Biochemist: The target is an L,D-transpeptidase catalytic domain-containing protein from Rhodobacterales. Where does our 81-residue minibinder sit?

Structural biologist: Its sheet lies against a patch of target loops and strands rich in proline and arginine. The structures and all effects on binding are computed predictions, not measurements.

Biochemist: The target sequence is: MPCTVGRGGVTAQKREGDGATPAGLHRIAQCWYRPDRLPAPAPWARPIGPGDLWCDDPADPGYNLHRRAPLRASHEALRRPDPLYDVLLVIDWNWPKPLAGRGSAIFLHQWRRPGFATAGCIAVARADLLHLAAHAAPGTRLLVPPAIPRFSHARRGAVVTKV

The starting binder is: MRYIILEYWEGKYYLLDFIDDSVKIYIFDKEEDAKKKLRELLAKMKKEGFKKEDIRNLNIDEEGNIYAYNYKKGKWEKIEI

Predicted starting complex, target first:
């Protein structure tokens, strides 16, 4: 399926803050959804509440793990004002036993629009995301091909494959 | 860009204050405490020159009614500030 990737392109050597999407064969680990905006896309999907956070602080013991508010360590809220995390698939990059600095918060979510680069997540059309979520299970494989030659141009040529 | 969200979730009131890529989260046991904090934030924003159109997501209709989503009831409810 067509996707956009991080503004740093696709890399085999991901580091925290590089803006790149990790290449390779990944597994979908979790599915989250906005219960205030849509019904569960699959039976295994977890509802996003206003206190659900994802820690991106490499110095915190909860780095690259789901956390609950309040949290002093650096994090993002899974409740967003935009629709980007209406459905959220967690990719098993550097998870669930993260190594500090190897990258965090690598999600599959809907794009703002085609060609709009992310900070390292994989973004797809909403319809494709809903279809994938409905047919995925924990451990469903996702292939990110390594053939992205330039980060600023990779968005339109990038694809991901459910394997 | 700034978004403020007030939500009831699993017995608590959450006030989420998004400023660009950052969020501050306030958690209260009582709705009135959450509303009091919301009034404080809105008053500070007005004093600092933020306008109503800069504040998203207290689902405000054309008449200026303010709504918050109640997860226990599964619907938007009008709130008084």
């Amino acid at each position: 399926m067509p996707c956009t990737v991080g503004r740093g392109g696709v890399t085999a050597q991901k580091r925290e803050g590089d803006g790149a999407t990790p290449a390779g064969l990944h597994r979908i680990a979790q599915c989250w959804y906005r219960p205030d905006r849509l019904p569960a896309p699959a039976p295994w999907a977890r509802p996003i509440g206003p206190g659900d956070l994802w820690c991106d602080d490499p110095a915190d013991p909860g780095y690259n793990l789901h956390r609950r508010a309040p949290l002093r360590a650096s994090h993002e809220a899974l409740r967003r004002p935009d629709p980007l995390y209406d459905v959220l698939l967690v990719i098993d990059w550097n998870w669930p036993k993260p190594l500090a600095g190897r990258g965090s918060a690598i999600f599959l979510h809907q794009w703002r629009r085609p060609g709009f680069a992310t900070a390292g997540c994989i973004a797809v059309a909403r319809a494709d995301l809903l279809h994938l979520a409905a047919h995925a299970a924990p451990g469903t494989r996702l292939l990110v091909p390594p053939a992205i030659p330039r980060f600023s141009h990779a968005r339109r040529g990038a694809v991901v494959t459910k394997v | 860009m700034r978004y403020i969200i007030l939500e009831y979730w699993e017995g608590k009131y959450y006030l989420l204050d998004f400023i660009d890529d950052s969020v501050k989260i306030y958690i209260f046991d009582k709705e009135e405490d959450a509303k009091k904090k919301l009034r404080e934030l809105l008053a500070k924003m007005k004093k600092e020159g933020f306008k109503k159109e800069d504040i998203r997501n207290l689902n405000i209709d054309e008449e200026g009614n303010i709504y918050a989503y109640n997860y226990k009831k599964g619907k938007w409810e009008k709130i008084e500030i």

The first round is Y3->G, in the binder's first strand, where tyrosine rests on target P81. Does the variant bind more tightly than the starting design?

Structural biologist: Yes, more tightly by prediction, so it is kept. G3 only grazes P81, but the pose shifts and binder I5 settles on target R79 and P81. Removing the ring may allow better seating.

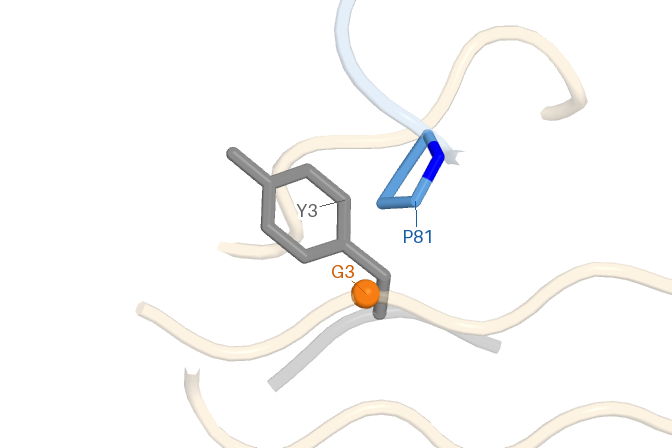
Y3->G beside target P81, with the old side chain gray, the new orange and target residues blue. Throughout, dashed lines are the polar contacts of just the one model drawn; the description keeps to bonds found in a majority of the models.

Biochemist: Next is I5->E/W9->F/E10->D. Strand residue W9 covers target G49 through D52 and R68, while loop residue E10 pairs with R68. What happens to the interaction?

Structural biologist: It loosens greatly in the model. E5 forms salt bridges with target R34, R37 and R79, but F9 retains only P50 and R68, and D10 loses its partner. The new charge pairs seemingly cannot offset those losses.

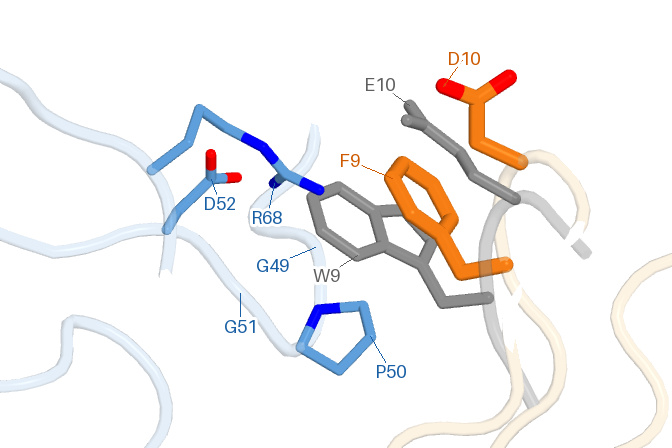
W9->F/E10->D with target G49 through D52 and R68.

Biochemist: Is R56->K, at a loop residue that just brushes target P81, an improvement?

Structural biologist: No, a large predicted regression. K56 packs against P81, but binder I5 loses that proline and other contacts rearrange. The cause is unclear.

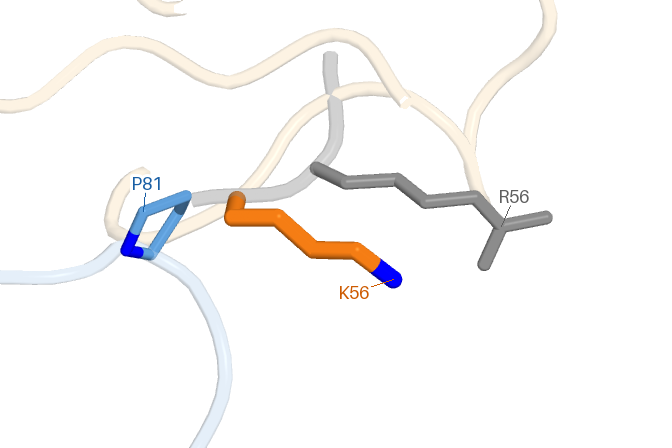
R56->K beside target P81.

Biochemist: In L41->V/N57->G, helix residue L41 has no stable target contact and loop residue N57 skims target P81. Can this out-bind the best design so far?

Structural biologist: It can, by a wide predicted margin, and both substitutions stay. V41 remains off the interface, G57 grazes target R79 and P81, and binder R56 now rests on P81. Glycine may let the loop settle, though neither substitution is tested alone.

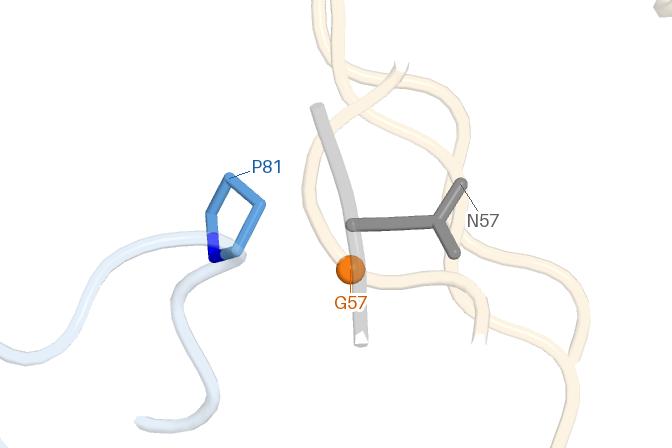
N57->G beside target P81.

Biochemist: Now R56->K on this background, where the arginine lies on target P81 and near the like-charged R112. Does the variant retain less affinity?

Structural biologist: Yes, far less is predicted. K56 still touches P81, and binder Y71 even gains hydrogen bonds, so the contacts don't explain the drop.

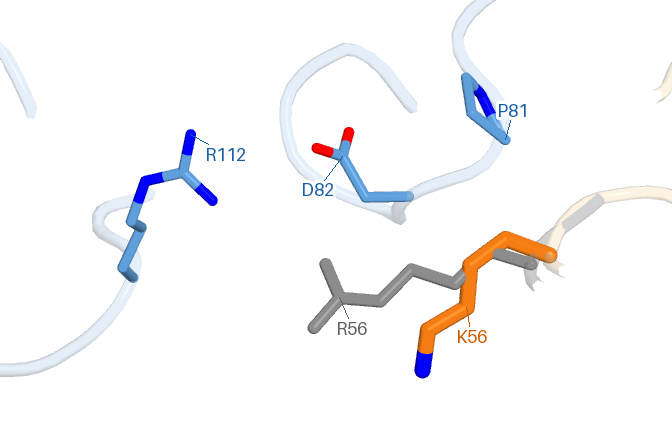
R56->K with target P81, D82 and R112.

Biochemist: L16->W/F18->M alters the second strand, where L16 touches target P50 and R79, and F18 touches A77 and P81. Does it weaken or strengthen the association?

Structural biologist: It weakens it sharply in the prediction, leaving no reliable placement for the binder. Tryptophan may be too bulky, or flexible methionine a poor stand-in for the ring.

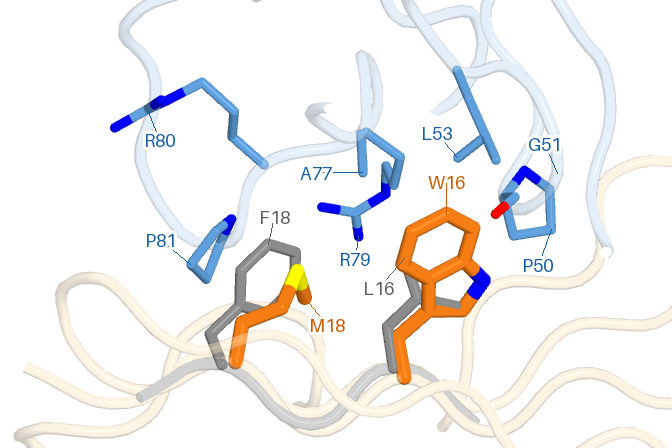
L16->W/F18->M laid onto the earlier pose, with target P50, A77, R79 and P81.

Biochemist: Take E10->R/I25->V/Y71->F. E10 pairs with target R68, third-strand I25 meets L53 and A69, and loop residue Y71 covers P35, G49 and P50. Is binding tighter?

Structural biologist: No, it is predicted to be less tight. F71 keeps those contacts and adds target R79, but R10 faces another positive charge and V25 hardly reaches its partners. Repulsion and thinner packing are plausible causes.

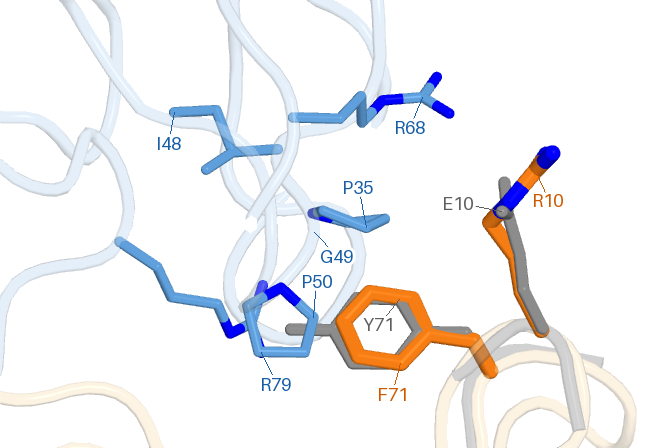
Y71->F/E10->R with target P35, G49, P50, R68 and R79.

Biochemist: What does E7->Y/Y71->Q do? First-strand E7 lies on target P50 and bridges to R79, close to the acidic D36, while Y71 covers the P35 and P50 patch.

Structural biologist: It loosens the modelled interaction severely, and no convincing pose emerges. Giving up a salt bridge and a ring that suits prolines probably costs too much.

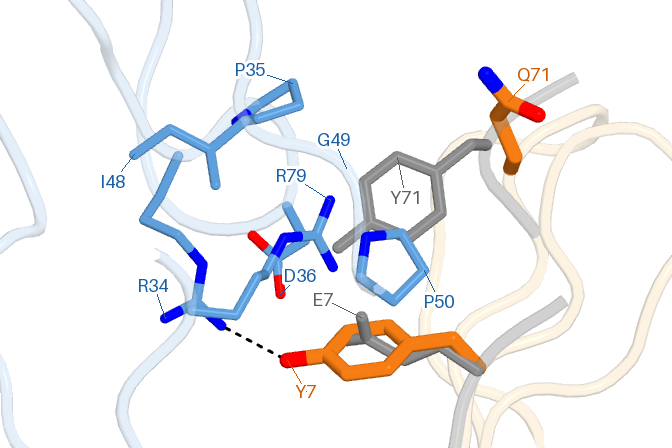
E7->Y/Y71->Q with target P35, D36, P50 and R79.

Biochemist: E7->R/E10->I replaces the glutamates paired with target R79 and R68. Is that an improvement?

Structural biologist: No, a major predicted regression, again without a trustworthy pose. Neither replacement offers negative charge, and R7 would presumably repel R79.

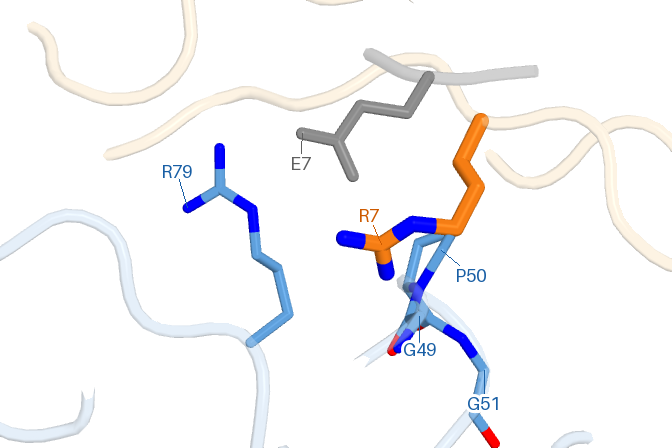
E7->R laid onto the earlier pose, with target P50 and R79.

Biochemist: In M45->A/R56->K/K72->E, helix residue M45 and loop residue K72 lack lasting target contacts, while R56 sits on target P81 near R112. Can it beat the best design so far?

Structural biologist: Yes, in the model it can, and all three are carried forward. K56 stays on P81, while A45 and E72 make no regular contact. Since R56->K alone fares badly, its companions likely matter. Extra negative charge might suit this arginine-rich site, but the contacts don't settle it.

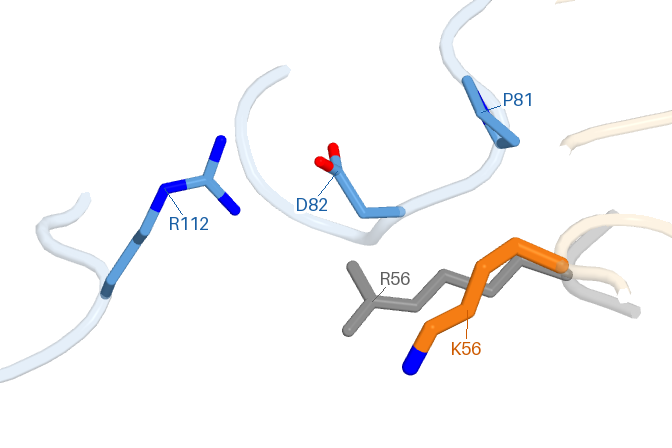
R56->K with target P81, D82 and R112.

Biochemist: With I5->L/K56->Y, both old residues touch target P81, and I5 also touches R79. Is affinity lower?

Structural biologist: Yes, predicted affinity is much lower. The replacements keep the same partners, so the reason is uncertain. Beta-branched isoleucine may suit the strand better, or tyrosine may fit the loop poorly.

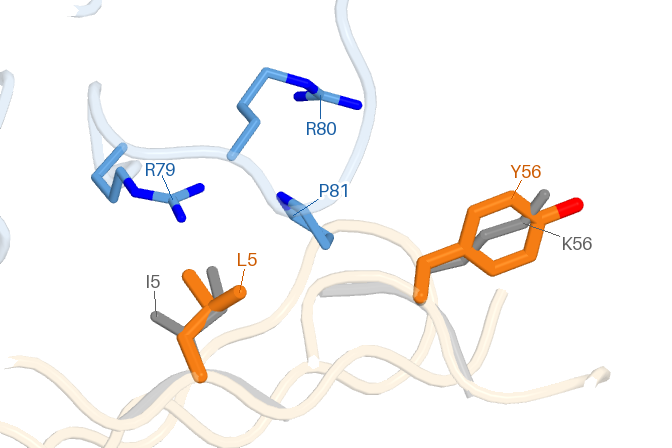
I5->L/K56->Y with target R79, R80 and P81.

Biochemist: Consider E7->A/Y14->F/L16->F. E7 and L16 both engage target P50 and R79, and second-strand Y14 lies on P50 and G51. Is the association weaker or stronger?

Structural biologist: Weaker, by prediction. The phenylalanines preserve the packing at their positions, and F16 adds target A77, but A7 cannot form the salt bridge. That may be the main cost, although binder F18 and I25 also lose contacts.

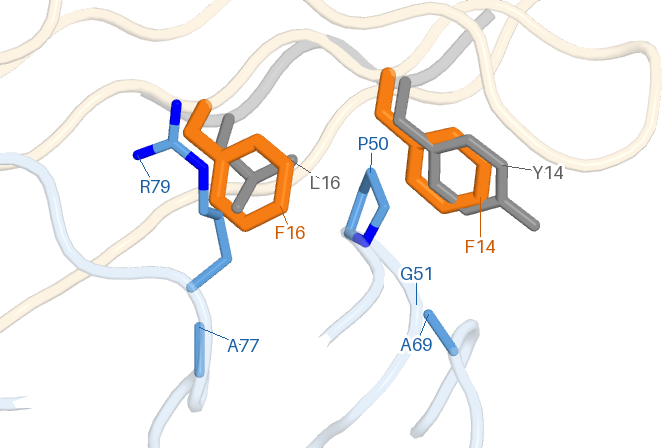
L16->F/Y14->F with target P50, G51, A77 and R79.

Biochemist: W9->E replaces the ring spanning target G49 through D52 and R68. Does it bind more tightly?

Structural biologist: No, about as tightly in the model, so tryptophan stays. E9 touches target P50 and takes over the R68 salt bridge from binder E10, while binder Y14 gains a hydrogen bond to R68. Polar contacts may offset the lost packing.

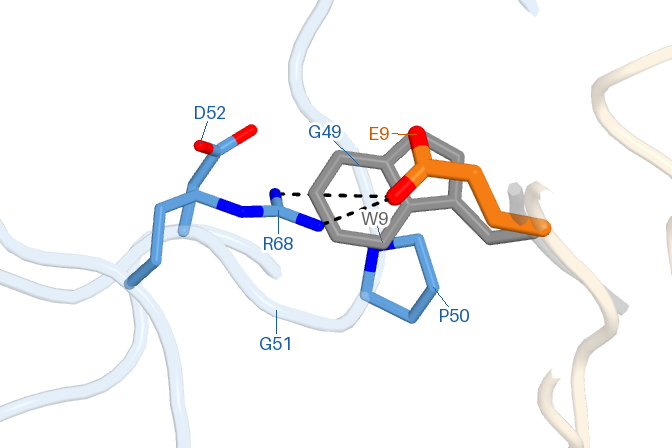
W9->E with target G49 through D52 and R68.

Biochemist: And what does W9->D do, replacing that same broad contact?

Structural biologist: Nothing notable; the predicted interaction holds, and W9 is retained. D9 packs only on target P50, with no salt bridge. Any compensation might come from longer-range attraction to R68.

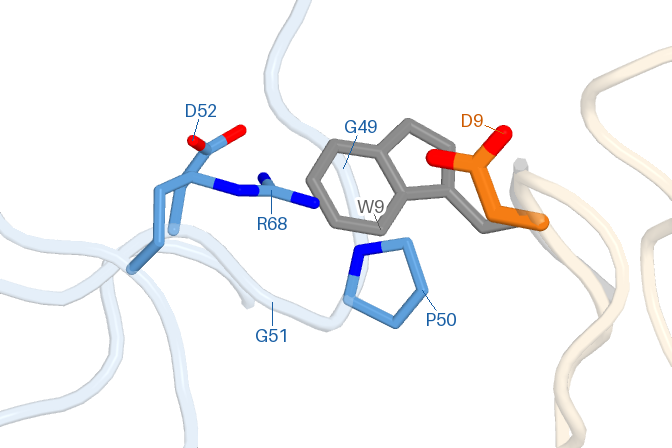
W9->D with target G49 through D52 and R68.

Biochemist: Is W9->T, at that same position over the target's P50 loop, an improvement?

Structural biologist: No, a steep predicted regression. T9 also touches only P50, but is neutral. This suggests the position needs either tryptophan's breadth or a negative charge.

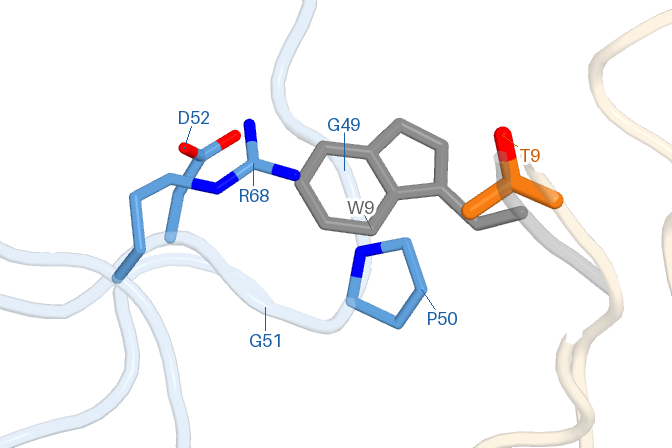
W9->T with target G49 through D52 and R68.

Biochemist: Which design comes out best overall?

Structural biologist: The one from round ten, carrying Y3->G/L41->V/M45->A/R56->K/N57->G/K72->E. It has a confidently modelled interface and is predicted to bind far better than the start.

Its sequence is: MRGIILEYWEGKYYLLDFIDDSVKIYIFDKEEDAKKKLREVLAKAKKEGFKKEDIKGLNIDEEGNIYAYNYEKGKWEKIEI

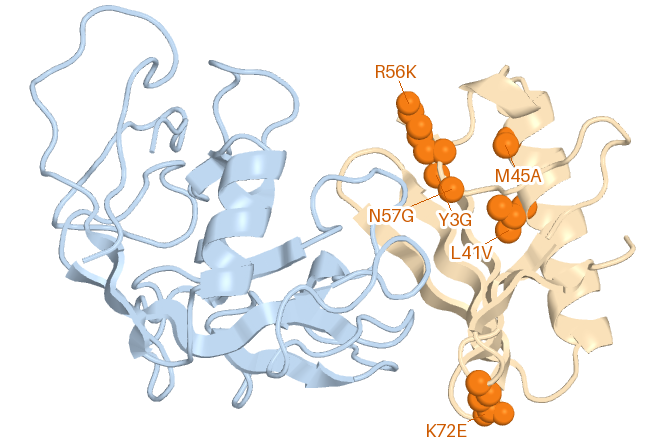
The final complex, target pale blue and binder pale orange, with side chains that differ from the start as orange spheres.

Biochemist: So what does this target want from a binder?

Structural biologist: The predictions favor hydrophobic packing on its prolines, with acids facing its arginines. Binder Y14, L16 and Y71 surround target P50, I5 and F18 cover P81, and I25 meets L53 and A69. Glutamates at binder positions 7 and 10 pair with target R79 and R68, and position 9 takes tryptophan or an acid. Glycine is favored at 3, and at 57 alongside V41.

They argue against threonine at 9, and against lysine at 56 without A45 and E72. On the less certain evidence of combined substitutions, avoid removing or reversing the charges at 7 and 10, enlarging L16 or shortening I25.